# Designing a minibinder for a putative pre-16S rRNA nuclease

This site on a putative pre-16S rRNA nuclease mixes greasy side chains with polar and charged ones. A binder must cover the nonpolar surface while compensating any polar group it shields from water. All structures and outcomes here are model predictions, and none comes from an experiment.

Target sequence: MVWLGVDLGNARVGLALSDPELTFAHPAGNIHVAGDYFFAIDEVLNVIEDEHVDHVIVGLPLQMDGTEGKSAKKARRWAANLEKRLQAESEDSDSTEYQIPQVSLIDERLTTVSAHRQLFEAHKASNKHRPVVDQQSAVVILQTALDRTREQ

Starting binder, 71 residues: DEEEYDEEDEEEEEEEEREERREYAALTYYNLMQRFRSGRITREQLERLAEEYERTNPIVGAVIIAVLEAQ

Each mutant is made from the incumbent, the best design so far, and compared with it. Mutations always refer to the binder.

## 1. L49E and V60A

Problem: What follows from L49E in helix 2 together with V60A in helix 3?

Solution: A predicted loss, so the starting design stays. Binder L49 rests on target D19, P20 and E21, and binder V60 on target F24 and H26. The mutant cannot be placed confidently. Glutamate may repel the acidic loop and alanine may leave the rings uncovered, but the effects cannot be separated.

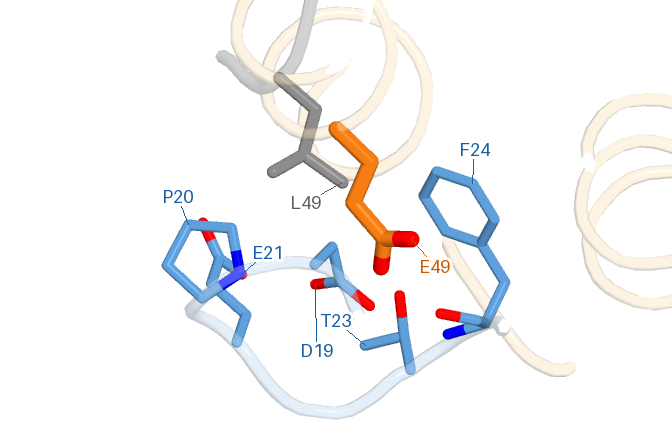
L49E, overlaid on the earlier pose, near target D19, P20 and E21, with the old side chain gray, the new one orange and target residues blue. Only one of the repeated predictions is pictured each time, with dashes for its possible hydrogen bonds; the discussion ignores those that don't recur across predictions.

## 2. Y30L and N31L

Problem: How do Y30L and N31L, neighbours in helix 1, affect the design?

Solution: The modelled interface improves, and both are kept. Binder position 30 moves from target Q118 and L119 to H123. Binder N31 hydrogen-bonds to target Q143 and the A25 backbone, whereas leucine simply packs against Q143. Nonpolar contact may outweigh those bonds, though neither mutation can take sole credit.

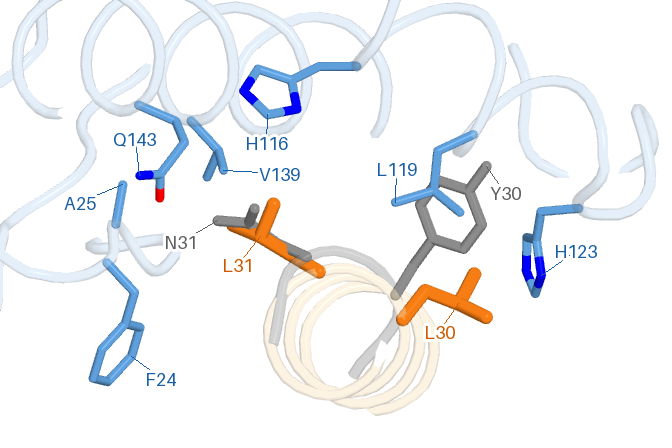
N31L and Y30L with target A25, L119, H123 and Q143.

## 3. E23R and L27T

Problem: What happens when helix 1 takes E23R and L27T?

Solution: Predicted affinity decreases sharply, and the pair is dropped. In the incumbent, binder E23 touches target V132, and binder L27 lies against target F120 and Q136. No reliable pose emerges for the mutant. Losing leucine's greasy reach is a plausible cause, though the charge reversal could contribute.

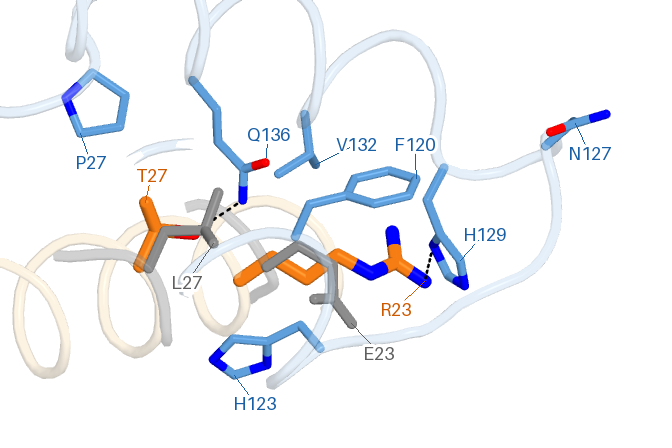
L27T and E23R with target F120, V132 and Q136.

## 4. E23R and R35I

Problem: How does E23R fare alongside R35I, also in helix 1?

Solution: This mutant is expected to be a stronger binder and becomes the incumbent. Binder R23 still touches target V132, despite the like charge of target R130 nearby. Binder R35 contacts the target's T23 backbone, Q143 and D147, but sits near its positive R150. Isoleucine instead packs on target F24, while binder R40 takes over the salt bridge to D147.

The pair may thus add nonpolar contact without sacrificing a charge pairing. Tolerance of E23R here also casts suspicion on L27T in mutant 3.

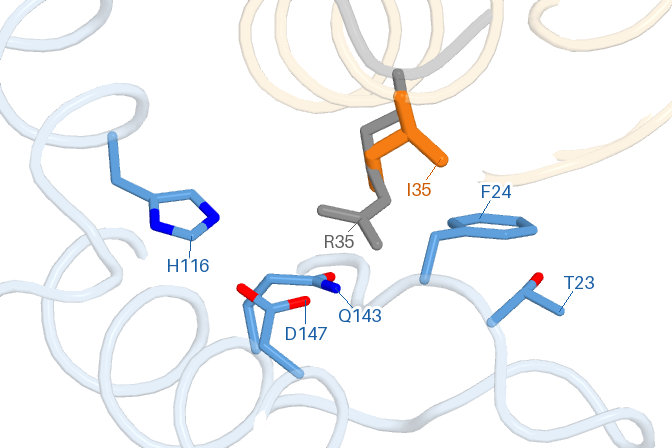
R35I with target T23, F24, Q143 and D147.

## 5. E20W

Problem: What does E20W do in helix 1?

Solution: The modelled interaction gets weaker, so glutamate stays. Binder E20 hydrogen-bonds to target N30, while tryptophan leans on target Q135. Binder Y53 also loses its hydrogen bond to target H26. The large ring apparently fails to repay these polar contacts.

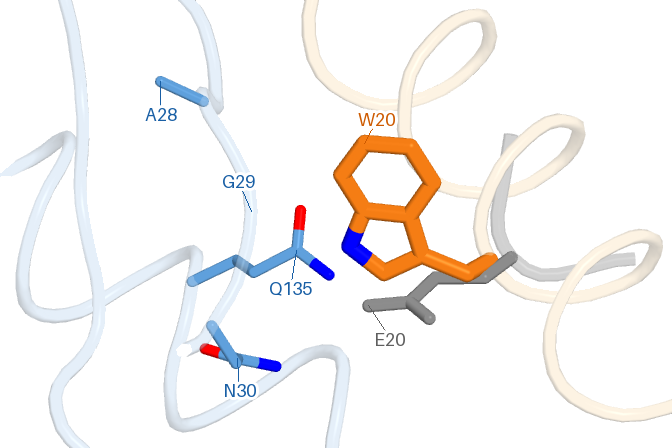
E20W with target N30 and Q135.

## 6. V60H

Problem: How does helix 3 respond to V60H?

Solution: The result is a large predicted loss, and valine is retained. Binder V60 sits against target F24 and H26, and with histidine the pose becomes uncertain. A larger, more polar side chain probably fits poorly against those rings.

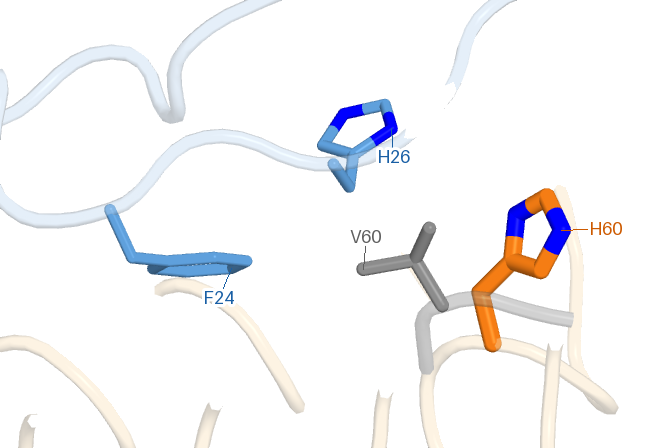
V60H, overlaid on the earlier pose, with target F24 and H26.

## 7. Y24I and R40Y

Problem: What comes of Y24I in helix 1 plus R40Y in the following loop?

Solution: The modelled interface deteriorates, and neither is kept. Isoleucine preserves binder position 24's contact with target P27. At binder position 40, tyrosine still touches target R150 but cannot form arginine's salt bridge to D147. That may explain the loss, although Y24I could share the blame.

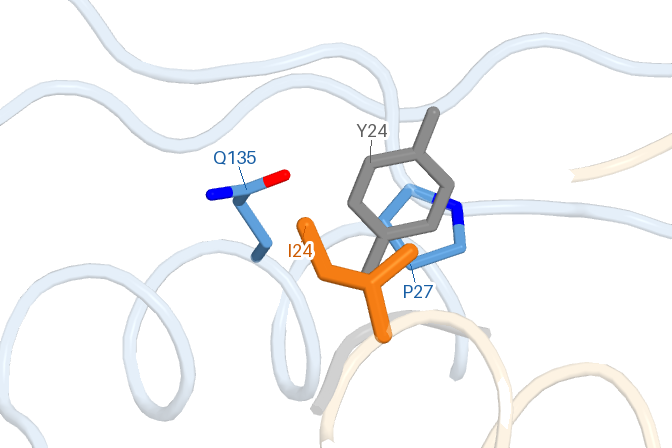
Y24I with target P27 and Q135.

## 8. L49H

Problem: What is the effect of L49H in helix 2?

Solution: Predicted affinity decreases, leaving the incumbent in place. Histidine adds a hydrogen bond to target D19 and still touches E21, but gives up leucine's contact with target P20. Binder Y53 leaves that proline too. The new bond seems insufficient to replace the nonpolar packing.

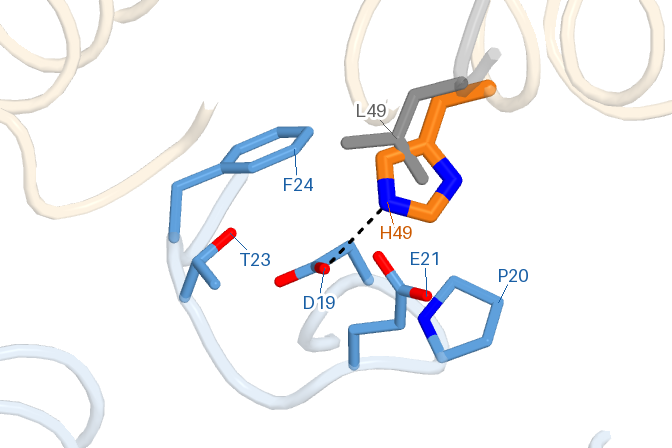
L49H with target D19, P20 and E21.

## 9. L30Y and V60Q

Problem: How does the design fare with L30Y in helix 1 and V60Q in helix 3?

Solution: A much weaker binder is expected, and both are discarded. Binder L30 now rests on target L119, and binder V60 on target F24 and H26. The mutant has no dependable pose. Since the starting design accommodates Y30, glutamine at 60 is the likelier culprit, consistent with mutant 6.

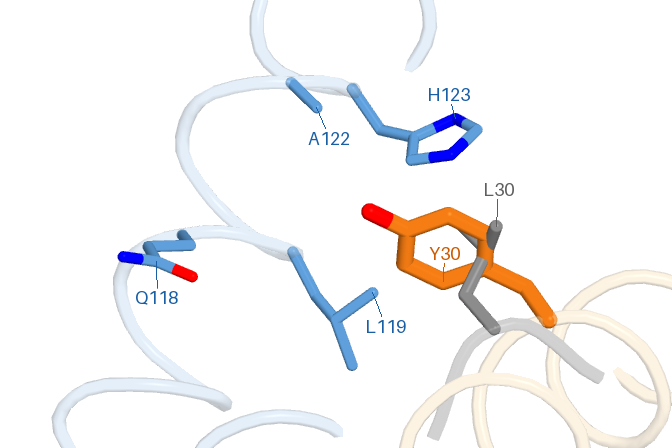
L30Y, overlaid on the earlier pose, with target Q118, L119 and H123.

## 10. T28V

Problem: What follows from T28V in helix 1?

Solution: The modelled interaction gets far weaker, so threonine remains. Binder T28 only grazes target F24, H26 and P27, yet swapping its hydroxyl for a methyl leaves no trustworthy pose. The contacts do not explain so large an effect.

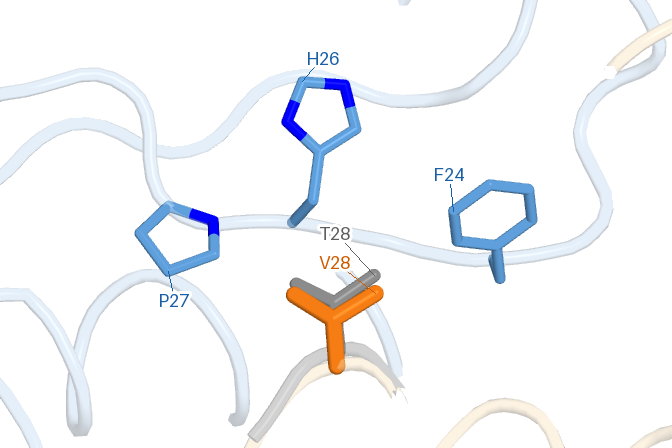
T28V with target F24, H26 and P27.

## 11. Y24D

Problem: What does Y24D do in helix 1?

Solution: It brings a large predicted gain and is carried forward. Aspartate keeps tyrosine's contact with target P27, reaches target V139 and hydrogen-bonds to target S137. The pose shifts: binder E17 bonds to target H32, binder E20 pairs with target R12, and binder R23 meets target L119. Some packing is lost, including binder Y53 on target P20.

A short hydrogen-bond acceptor plausibly lets helix 1 settle into a better position, offering something that isoleucine in mutant 7 lacks.

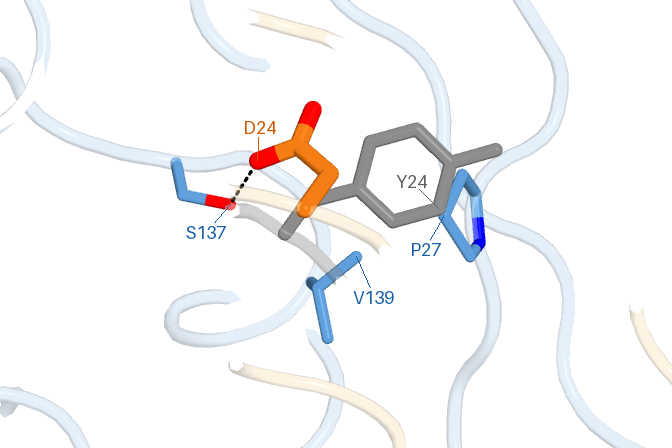
Y24D with target P27, S137 and V139, the old binder overlaid on the new pose.

## 12. L27I

Problem: How does L27I in helix 1 compare with the incumbent?

Solution: The modelled interface deteriorates, and leucine stays. Binder L27 now nestles against target H116, L119 and V140, whereas isoleucine only brushes S137, V139 and V140. Binder R23 and A26 also lose target L119. Because these side chains are isomers, shape probably matters: branching next to the backbone seems to spoil the fit.

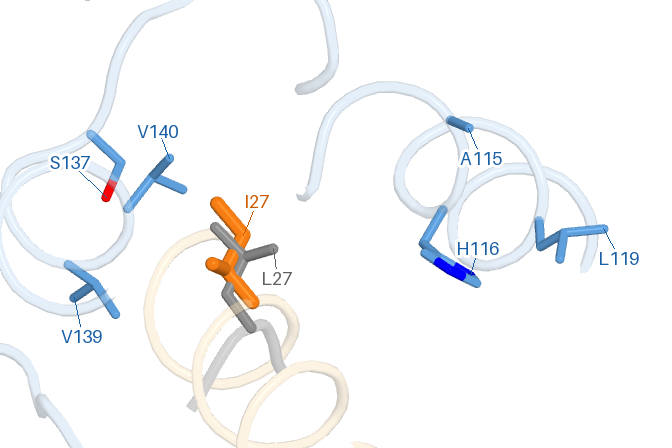
L27I with target H116, L119 and V140.

## 13. L27S

Problem: What happens with L27S at the same position?

Solution: Predicted affinity decreases, so it is not adopted. Serine leaves leucine's patch of target H116, L119 and V140 and scarcely reaches target P27. The pose shifts, separating binder E17, E19 and E20 from target H32, R130 and R12, respectively. Leucine may therefore help hold those polar partners together.

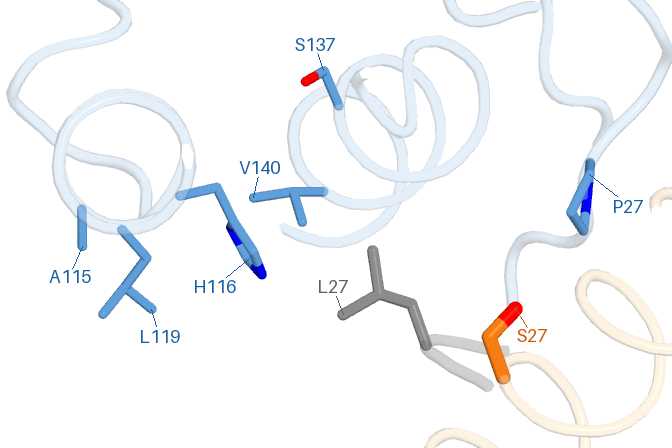
L27S with target P27, H116, L119 and V140.

## 14. R21A and Q34S

Problem: What do R21A and Q34S do together in helix 1?

Solution: They give a predicted loss and are set aside. Binder position 21 has no lasting target contact either way. Binder Q34 hydrogen-bonds to target S114, while the shorter serine just skims target Q118. The pose shifts, breaking the same polar contacts as in mutant 13. Glutamine's reach may matter, though an indirect effect of R21A remains possible.

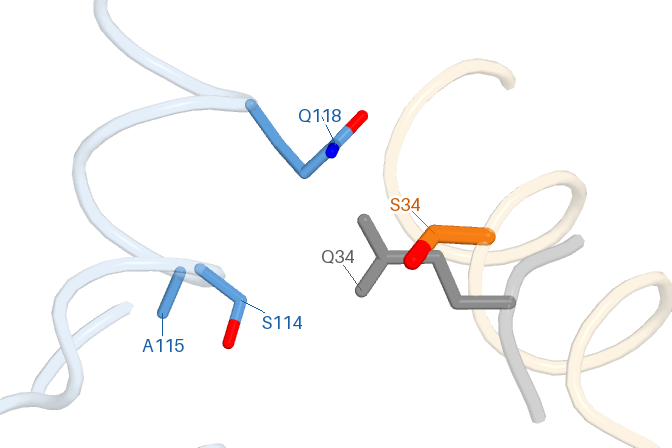
Q34S with target S114, A115 and Q118.

## 15. E7P and I35R

Problem: What results from E7P and I35R, both in helix 1?

Solution: The modelled interaction gets weaker, and the incumbent stands. Neither residue at binder position 7 steadily touches the target. At binder position 35, arginine trades isoleucine's contact with target F24 for Q143 and a salt bridge to D147. Binder R23 loses its bonds to the target backbone at V132 and Q135. The trade may be unfavourable, but proline could also disturb the helix.

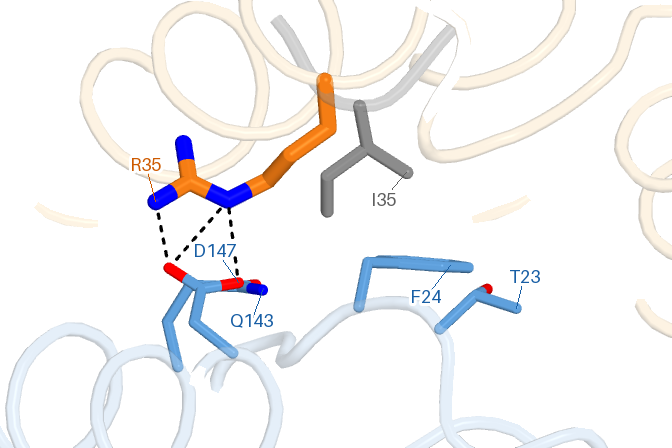
I35R with target F24, Q143 and D147.

## 16. L27T and I35R

Problem: How does I35R fare with L27T in the same helix?

Solution: Predicted affinity falls steeply, and both are rejected. Threonine makes only glancing contact with target L119, V139 and V140, losing leucine's firm packing. Binder R35 leaves target F24 and pairs with D147, but approaches the positive R150. Binder E17 and E19 lose target H32 and R130. Both mutations remove nonpolar contact, and their costs may add up.

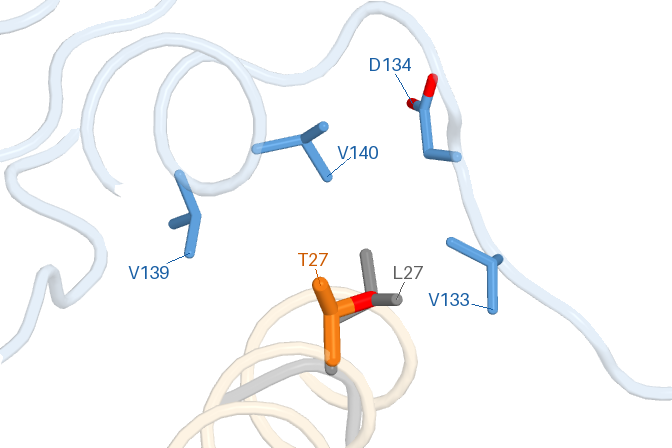
L27T with target V139 and V140, the old binder overlaid on the new pose.

## What this target wants

The best design overall is mutant 11, carrying E23R, Y24D, Y30L, N31L and R35I. Its modelled interface is confident, and it is expected to be a much stronger binder than the start.

Final sequence: DEEEYDEEDEEEEEEEEREERRRDAALTYLLLMQIFRSGRITREQLERLAEEYERTNPIVGAVIIAVLEAQ

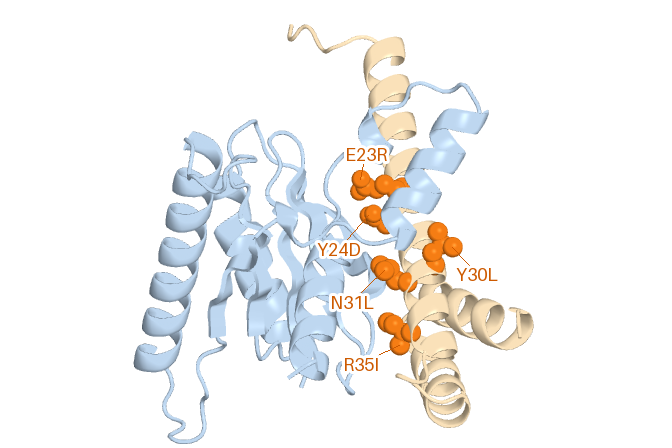
The final complex, with the target pale blue, the binder pale orange and side chains that differ from the start as orange spheres.

The predictions favor nonpolar packing along helix 1: binder L27 against target H116, L119 and V140, with binder L30 and L31 near target A115. Binder L32, I35, V60 and I64 gather around target F24, and leucine suits binder position 49 beside target D19.

They also favor well-placed polar groups, most clearly a short acceptor, binder D24, at target S137. Binder E19 and E20 pair with target R130 and R12, and binder R23 bonds to the target backbone. Binder Q34 reaches target S114, and binder R40 pairs with target D147.

On single-mutation evidence, the predictions argue against isoleucine or serine at binder position 27, tryptophan at 20, valine in place of T28, and histidine at 49 or 60. Arginine at 35 and the removal of Q34 or R40 also look unfavourable, though that evidence comes only from paired mutations.